The target is an Arm DNA-binding domain-containing protein from Gammaproteobacteria.

Target sequence: MALSDTKLRGLYGKPYSGPAEITEGDGLSVRITPAGTITFQYRYRWNGKPVRLTVGRYPSTSLKYARVIVGEMRALYM

Starting antibody Fv, numbered sequentially along each chain: VH: EVKLLESGPGLVQPSQTLSLTCTVSGFSSTIYVDSWVRQPPGKGLEWIAAIVWWGKELYNSALKSRLSINRDTSKSQVFLKMNSLQTEDTAIYFCTRYEIPNFRFYWGPGTMVTVSS VL: DIQMTQSPPSLSASLGDKVTITCQASQDISIVLAWYQQKPGKAPRQLIRYASVLMLGTPSRFSGSGSGRDFSFSISNVASEDIASYYCLQTRKLLTFGAGTKLEIK

Here is the predicted structure of the unmutated complex.
Amino acid sequence: MALSDTKLRGLYGKPYSGPAEITEGDGLSVRITPAGTITFQYRYRWNGKPVRLTVGRYPSTSLKYARVIVGEMRALYM
Amino acid sequence: EVKLLESGPGLVQPSQTLSLTCTVSGFSSTIYVDSWVRQPPGKGLEWIAAIVWWGKELYNSALKSRLSINRDTSKSQVFLKMNSLQTEDTAIYFCTRYEIPNFRFYWGPGTMVTVSS
Amino acid sequence: DIQMTQSPPSLSASLGDKVTITCQASQDISIVLAWYQQKPGKAPRQLIRYASVLMLGTPSRFSGSGSGRDFSFSISNVASEDIASYYCLQTRKLLTFGAGTKLEIK
Repeated sequence: MALSDTKLRGLYGKPYSGPAEITEGDGLSVRITPAGTITFQYRYRWNGKPVRLTVGRYPSTSLKYARVIVGEMRALYM
Repeated sequence: EVKLLESGPGLVQPSQTLSLTCTVSGFSSTIYVDSWVRQPPGKGLEWIAAIVWWGKELYNSALKSRLSINRDTSKSQVFLKMNSLQTEDTAIYFCTRYEIPNFRFYWGPGTMVTVSS
Repeated sequence: DIQMTQSPPSLSASLGDKVTITCQASQDISIVLAWYQQKPGKAPRQLIRYASVLMLGTPSRFSGSGSGRDFSFSISNVASEDIASYYCLQTRKLLTFGAGTKLEIK
């Protein structure tokens, strides 16, 4: 399921009652608070356990750059 | 905010093993790559080795047979060993931390290593 | 390993000129490329991240562009403080520096 800049712009800074996490695939997801704060995360498994690392906050980190950052982390993890 | 400081022997003889230490201080992202980079006098920058945040060691393939990188996370130190030194290994050796989320590099001032009889 | 071919190895410019330096990657590296300035006796200073994004404190006369395998770095209105060596660095797969470009002012 892909994210879009339009979707994130529509959610940012607004009251939010949907799922706290929206995944894109390849380990990238966003975490959204009830206040509309949006955080990009990289999710992977380490020793069988899930790990989530914060890679940036929308809008100071764009979706484009969040995807690049996660791509680098995937290359170094694998 | 992040500061790195290299320490090493200065002058060493050919065939000896180089041991370098990088001490990292200050607050940093938890997603990083620590590297050693060298620069022979008057020449360009050459990446040597790295250790990523979860412990994977990476090496320049041309030098790999002579290199070992490791760390002591409790002391925030990164170590480099290079075996079988030759005069061509004379260089300034830098350590650097690459914070992946920011694509941001912090550099130490470098330490000069001279390999001479 | 990814090779970075940087051109030219040296440049001579007059004050106020525009100069351009290129780097070509042996493989697709997306936009995962940085540009560095290094003055004699100093550690390298990062000027640009992600091929085109200026680091905080980088003067606007510096610019970068490109993606994939072909990248350019330009200095508009070259000033005397721009005398330095310039390097590209890819970090998509391990780390590889270009061979460097020495900029001199005539």

All structures and effects on binding described here are computed predictions, not measurements.

The first variant combines VH Pro101 to Asn with VL Lys93 to Arg. Pro101, in CDR-H3, packs against target Val55, while Lys93, in CDR-L3, has no steady contact with the target. The predicted effect is positive, and the pair becomes the parent, the design on which further substitutions are made. Asn101 rests against target Ile69 and Arg93 makes no lasting contact, but neighboring VL Arg92 gains a hydrogen bond to the backbone of target Gly71. Removing proline may let CDR-H3 settle differently, though neither substitution can be credited alone.

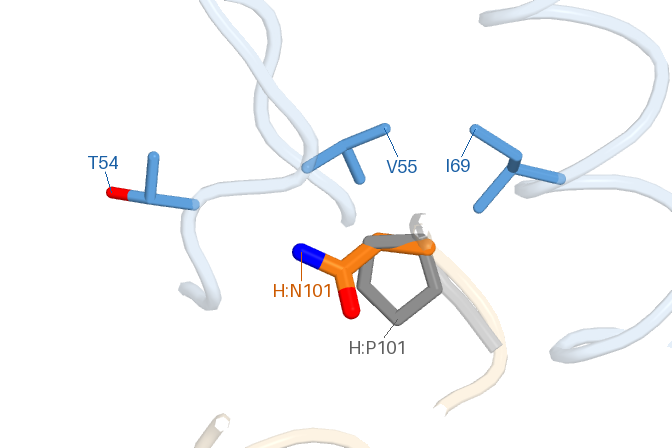
VH Pro101 to Asn, with the old side chain in gray, the new one in orange, and target Thr54, Val55 and Ile69 in blue. Only one of the repeated predictions is pictured each time, with dashes for its possible hydrogen bonds; the text counts only contacts that most of the models share.

VL Ser30 to Thr adds a methyl group to a CDR-L1 residue that only grazes target Val68. The variant comes out level in the prediction, so the parent stays. Thr30 has no steady contact, suggesting that a similar small polar residue is tolerated at this edge.

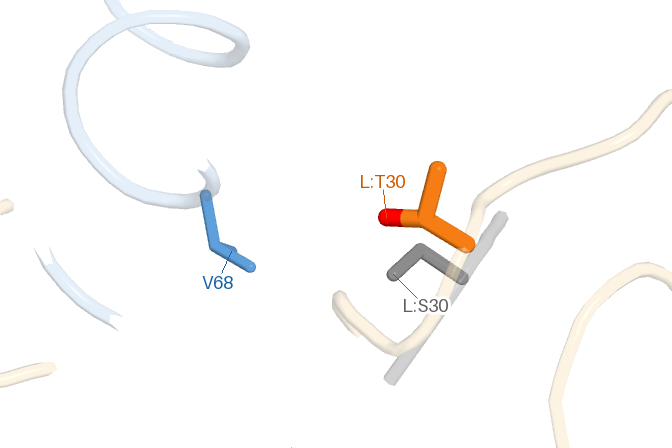
VL Ser30 to Thr, with target Val68.

VH Phe103 to Tyr puts a hydroxyl on a CDR-H3 ring that makes no regular contact with the target. It is expected to hurt and is dropped. Tyr103 brushes target Glu72, and the bond from VL Arg92 to target Gly71 disappears. The longer side chain may disturb the loops around Glu72.

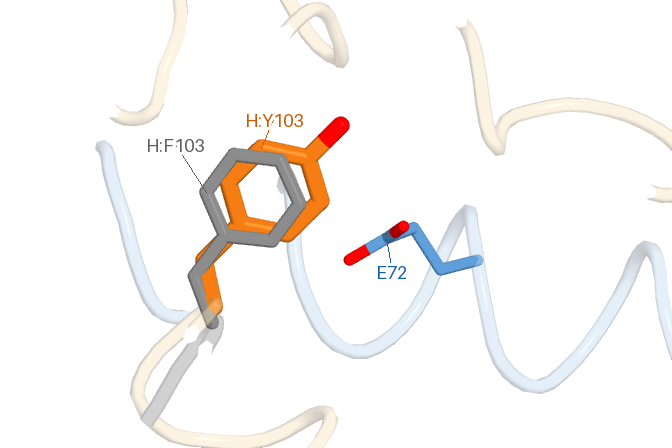
VH Phe103 to Tyr, with target Glu72.

VL Ser30 to Ile places a hydrophobic residue where serine skims target Val68. This variant is less likely to bind, by the model, and is set aside. Ile30 finds no steady partner. Threonine was tolerated without one too, so the cost may lie in losing the hydroxyl or exposing a larger nonpolar group.

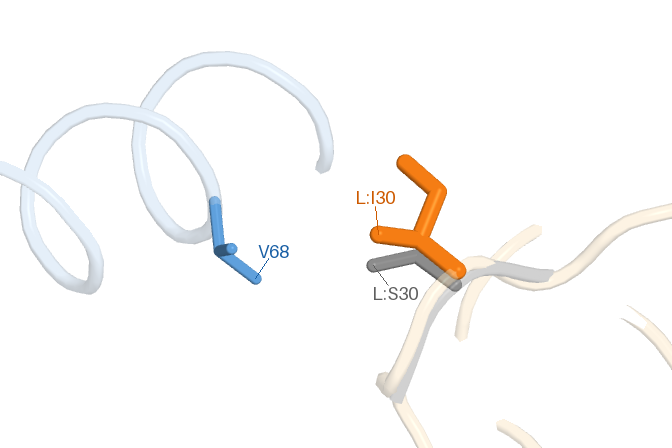
VL Ser30 to Ile, with target Val68.

VH Tyr98 to His alters a CDR-H3 residue that both packs against target Glu72 and hydrogen-bonds to it. The variant comes out behind in the prediction and is not kept. His98 hardly reaches Glu72, and the VL Arg92 bond to target Gly71 is lost, although VH Asn101 gains one to the backbone of target Val55. Histidine is probably too short to stand in for the tyrosine hydroxyl.

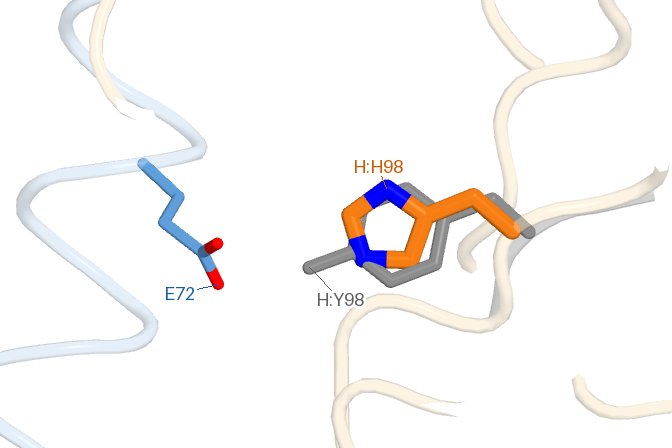
VH Tyr98 to His, with target Glu72.

VL Val32 to Arg brings a long, positive side chain to a CDR-L1 position that packs against target Glu72. The predicted effect is strongly negative, and valine stays. Arg32 still lies against Glu72, but its hydrogen bond goes to the backbone of target Val68. VH Trp54 loses contact with target Leu76, and VL Arg92 loses its bond to target Gly71. Despite the complementary charge, arginine seems too bulky here and may shift the wider interface.

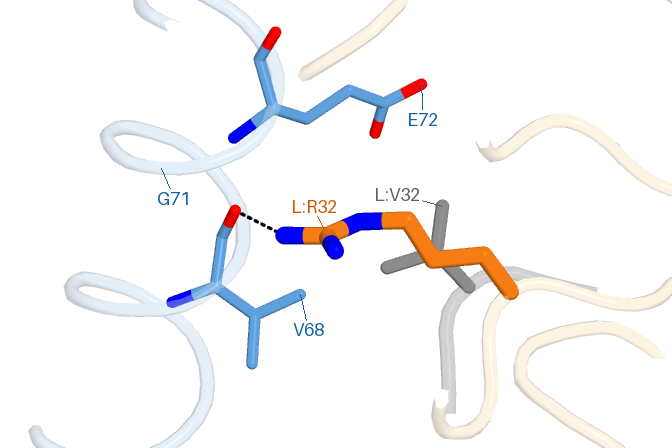
VL Val32 to Arg, with target Val68, Gly71 and Glu72.

VL Arg92 to Ser shortens the residue that hydrogen-bonds to the backbone of target Gly71. It is expected neither to help nor to hurt, and the parent is unchanged. Ser92 gives up the bond and just skims target Ala75. The bond therefore appears dispensable, and its loss is unlikely to explain the setbacks in other variants by itself.

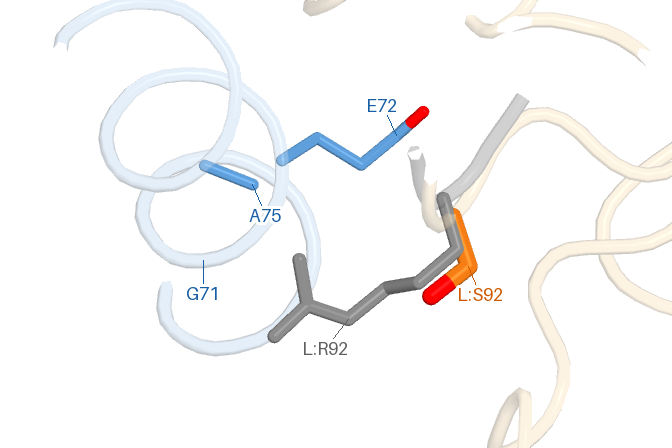
VL Arg92 to Ser, with target Gly71, Glu72 and Ala75.

VL Tyr50 to Glu replaces a CDR-L2 ring that lies against target Tyr65 and Val68. By the model, binding becomes less likely, so tyrosine is retained. Glu50 touches only Tyr65, which VL Ile31 no longer packs against. VH Phe103 now meets Tyr65 and Val68, and VH Ile100 meets target Ile69, without making up the loss. A carboxylate is probably a poor cover for this largely nonpolar stretch of helix.

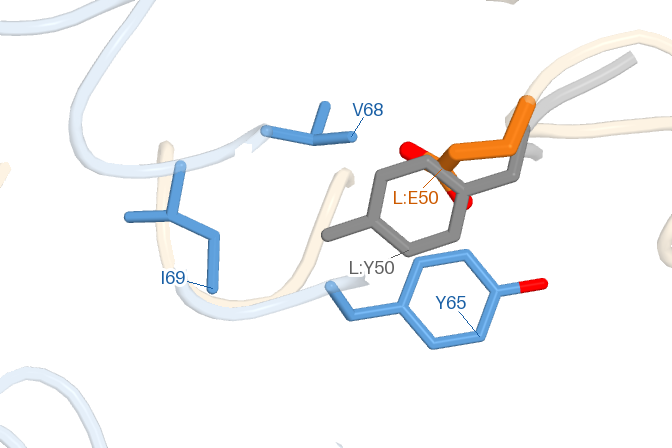
VL Tyr50 to Glu, with target Tyr65, Val68 and Ile69.

The next variant pairs VH Ile100 to Met with VL Ile31 to Glu. Ile100, in CDR-H3, packs against target Glu72 and Met73, and Ile31, in CDR-L1, against target Tyr65 and Val68. It comes out far behind in the prediction, and both substitutions are discarded. Met100 keeps both partners, whereas Glu31 keeps neither. VH Phe103 picks up target Val68 and Ile69, and the VL Arg92 bond is lost. A charge on the nonpolar patch is a plausible cause, but the two effects cannot be separated.

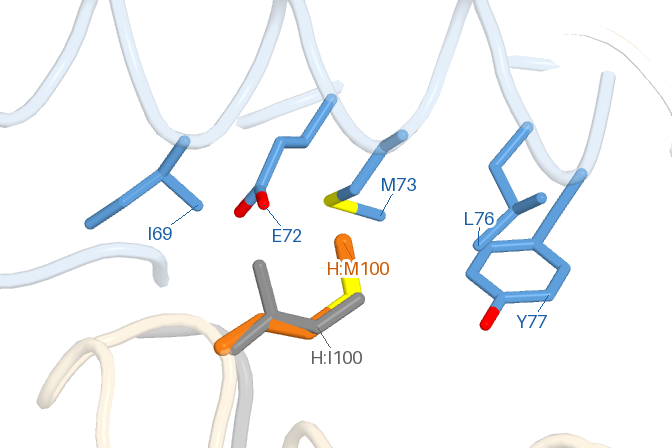
VH Ile100 to Met, with target Ile69, Glu72, Met73, Leu76 and Tyr77.

VH Asn101 to Glu introduces a negative charge where asparagine rests on target Ile69. The substitution is expected to hurt, and the parent stands. Glu101 packs against target Val55 instead. Holding a carboxylate near these hydrophobic residues may cost hydration that no charged partner repays.

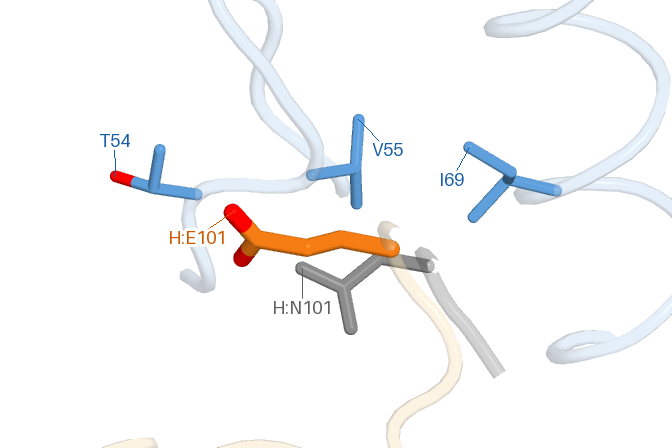
VH Asn101 to Glu, with target Thr54, Val55 and Ile69.

VH Leu58 to Ile reshapes a CDR-H2 residue in glancing contact with target Leu76. The predicted effect is neutral, and leucine remains. Ile58 touches Leu76 just as lightly, so the branching of this peripheral side chain seems to matter little.

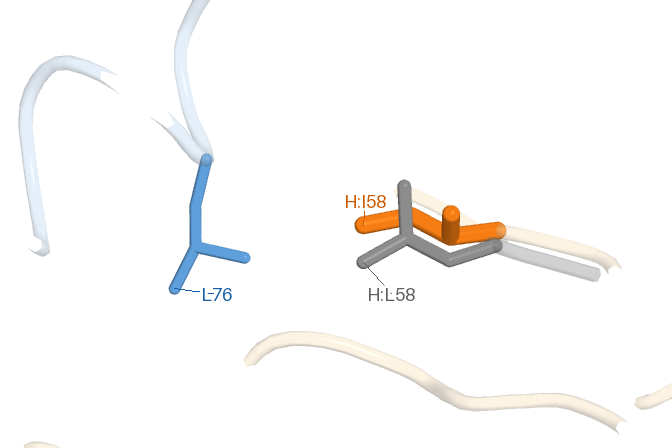
VH Leu58 to Ile, with target Leu76.

VH Tyr98 to Ala removes the ring and hydroxyl that engage target Glu72. This variant is much less likely to bind, by the model, and is rejected. Ala98 has no steady contact, VH Asn101 leaves target Ile69, and the VL Arg92 bond goes, while VH Ile100 gains target Leu76. Taken with the milder loss from histidine, this suggests that tyrosine both anchors Glu72 and supports the shape of CDR-H3.

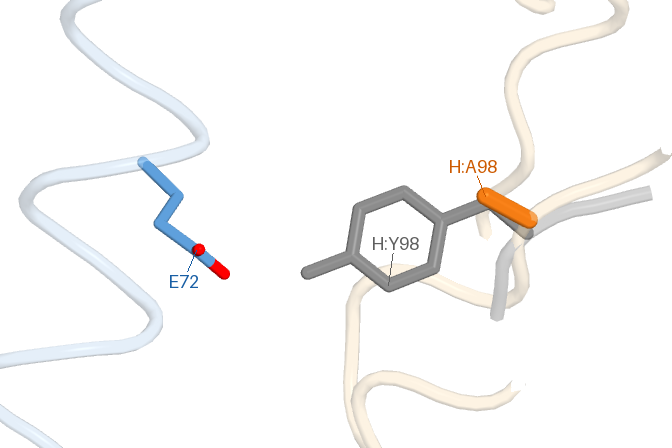
VH Tyr98 to Ala, with target Glu72.

VL Thr91 to Ser takes a methyl group from a CDR-L3 residue that also hydrogen-bonds to target Glu72. The prediction puts it about even with the parent, which is kept. Ser91 loses the bond and only grazes Glu72. Threonine thus appears a less important partner for this glutamate than VH Tyr98.

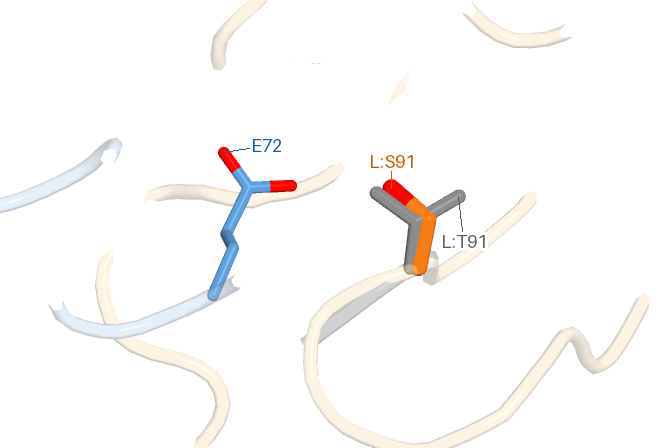
VL Thr91 to Ser, with target Glu72.

VH Asn101 to Gln lengthens the amide side chain that sits on target Ile69. Binding is about as likely as before, by the model, so asparagine stays. Gln101 packs against target Val55 and hydrogen-bonds to the backbone of target Thr54. Glutamate is similar in size and also reaches Val55, so its poorer showing probably reflects its charge and its inability to donate such a bond.

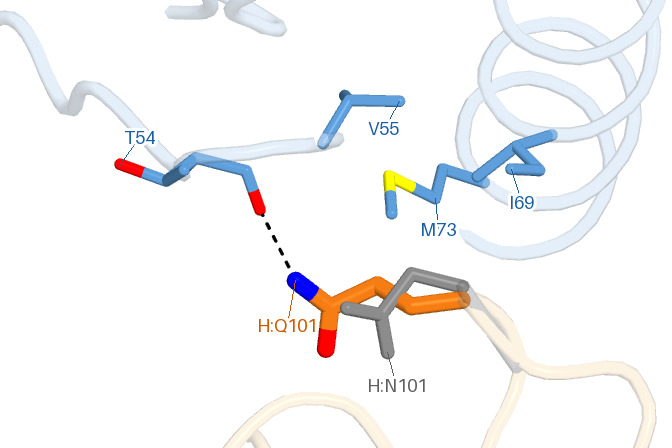
VH Asn101 to Gln, with target Thr54, Val55, Ile69 and Met73.

VH Phe103 to Ser swaps a ring with no steady target contact for a small polar group. The variant comes out ahead in the prediction and becomes the new parent. Ser103 has no steady contact either, so the contacts do not explain the gain. Since the larger tyrosine fared worse than phenylalanine, less bulk may leave CDR-H3 more room to settle.

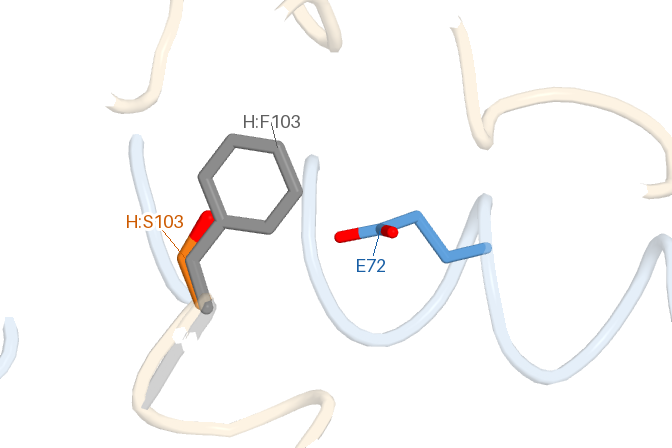
VH Phe103 to Ser, with target Glu72.

VH Trp54 to Phe shrinks a CDR-H2 aromatic residue that packs against target Trp46, Leu76 and Tyr77. It is expected to help, and the variant takes over as parent. Phe54 lets go of Leu76 but keeps Trp46 and Tyr77. The smaller ring may fit these two aromatic neighbors more comfortably, even though it touches less of the target.

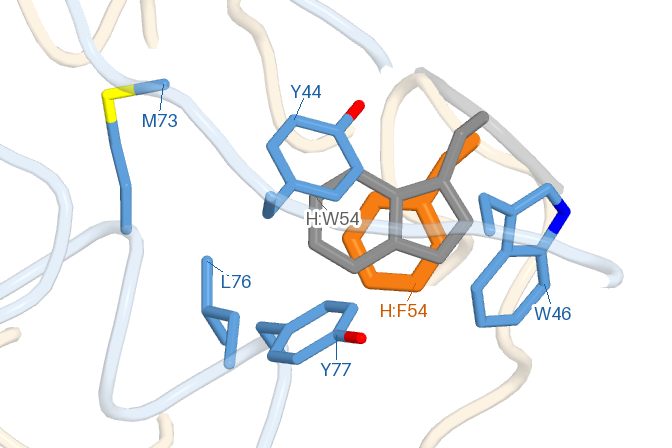
VH Trp54 to Phe, with target Tyr44, Trp46, Met73, Leu76 and Tyr77.

VL Val32 to Ala trims a side chain that lies against target Glu72. The predicted effect is negligible, and the substitution is not carried forward. Ala32 still packs on Glu72. In VH, Lys56 gains a hydrogen bond to the backbone of target Tyr77, and Tyr98 and Ile100 add packing on target Glu72 and Ile69, respectively. These extra contacts bring no clear benefit, but the contrast with arginine suggests that the position suits small residues.

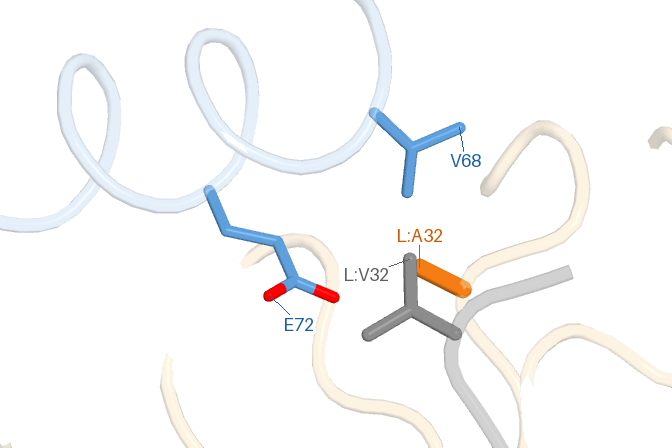
VL Val32 to Ala, with target Val68 and Glu72.

VH Ser29 to Gly removes a CDR-H1 side chain that has no lasting contact with the target. It finishes level in the prediction, leaving the parent in place. Gly29 makes no steady contact either, and any added flexibility appears to matter little.

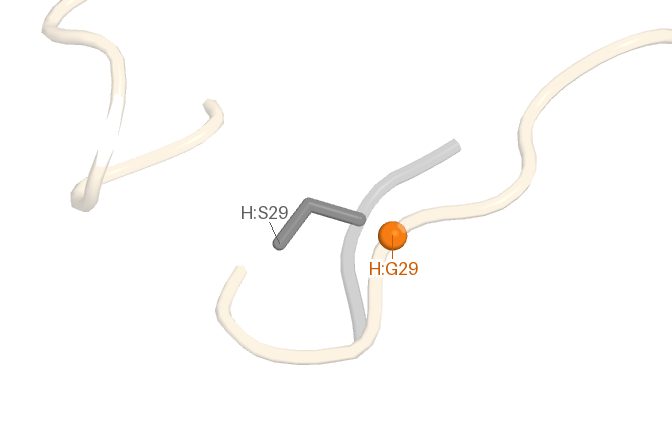
VH Ser29 to Gly, with no target residue close enough to be drawn.

The best design overall carries VH Trp54 to Phe, Pro101 to Asn and Phe103 to Ser, together with VL Lys93 to Arg. It comes out far ahead of the starting antibody in the prediction, and its interface is modelled with confidence.

Final sequence: VH: EVKLLESGPGLVQPSQTLSLTCTVSGFSSTIYVDSWVRQPPGKGLEWIAAIVWFGKELYNSALKSRLSINRDTSKSQVFLKMNSLQTEDTAIYFCTRYEINNSRFYWGPGTMVTVSS VL: DIQMTQSPPSLSASLGDKVTITCQASQDISIVLAWYQQKPGKAPRQLIRYASVLMLGTPSRFSGSGSGRDFSFSISNVASEDIASYYCLQTRRLLTFGAGTKLEIK

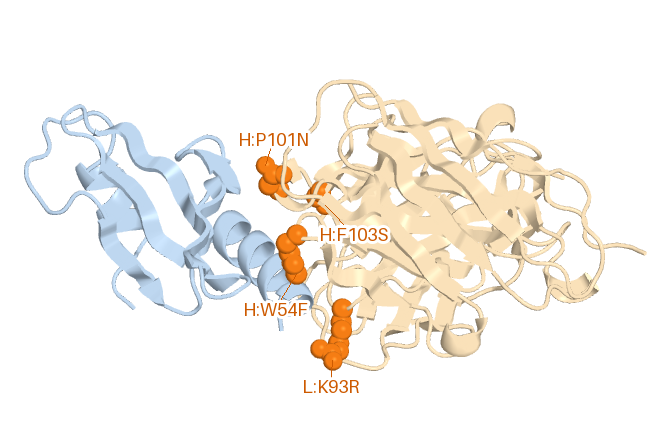
The final complex, with the target in pale blue, the antibody in pale orange, and side chains that differ from the start as orange spheres.

The predictions favor a binder that covers the target's helical face from Tyr65 to Tyr77 with mostly nonpolar side chains while giving Glu72 a hydrogen-bond partner. The clearest need is for tyrosine at VH position 98, which reaches Glu72 where shorter residues fall short. VL Tyr50 and Ile31 provide aromatic and aliphatic cover for target Tyr65 and Val68, and VH Ile100 lies across target Glu72 and Met73. Toward the adjoining strands, phenylalanine is preferred to tryptophan at VH position 54, against target Trp46 and Tyr77, and a neutral amide suits VH position 101, near target Val55 and Ile69. VH Ile31 and Trp53 also pack against target Leu53 and Met73, and VH Val52 against target Leu76, though these three were not varied.

Small side chains are favored at VL position 32 and VH position 103, while the hydrogen bonds from VL Thr91 and Arg92 appear optional. The predictions argue against negative charges on the nonpolar patches, bulky additions beside target Glu72, and a large hydrophobic residue at VL position 30, where it finds nothing to pack against.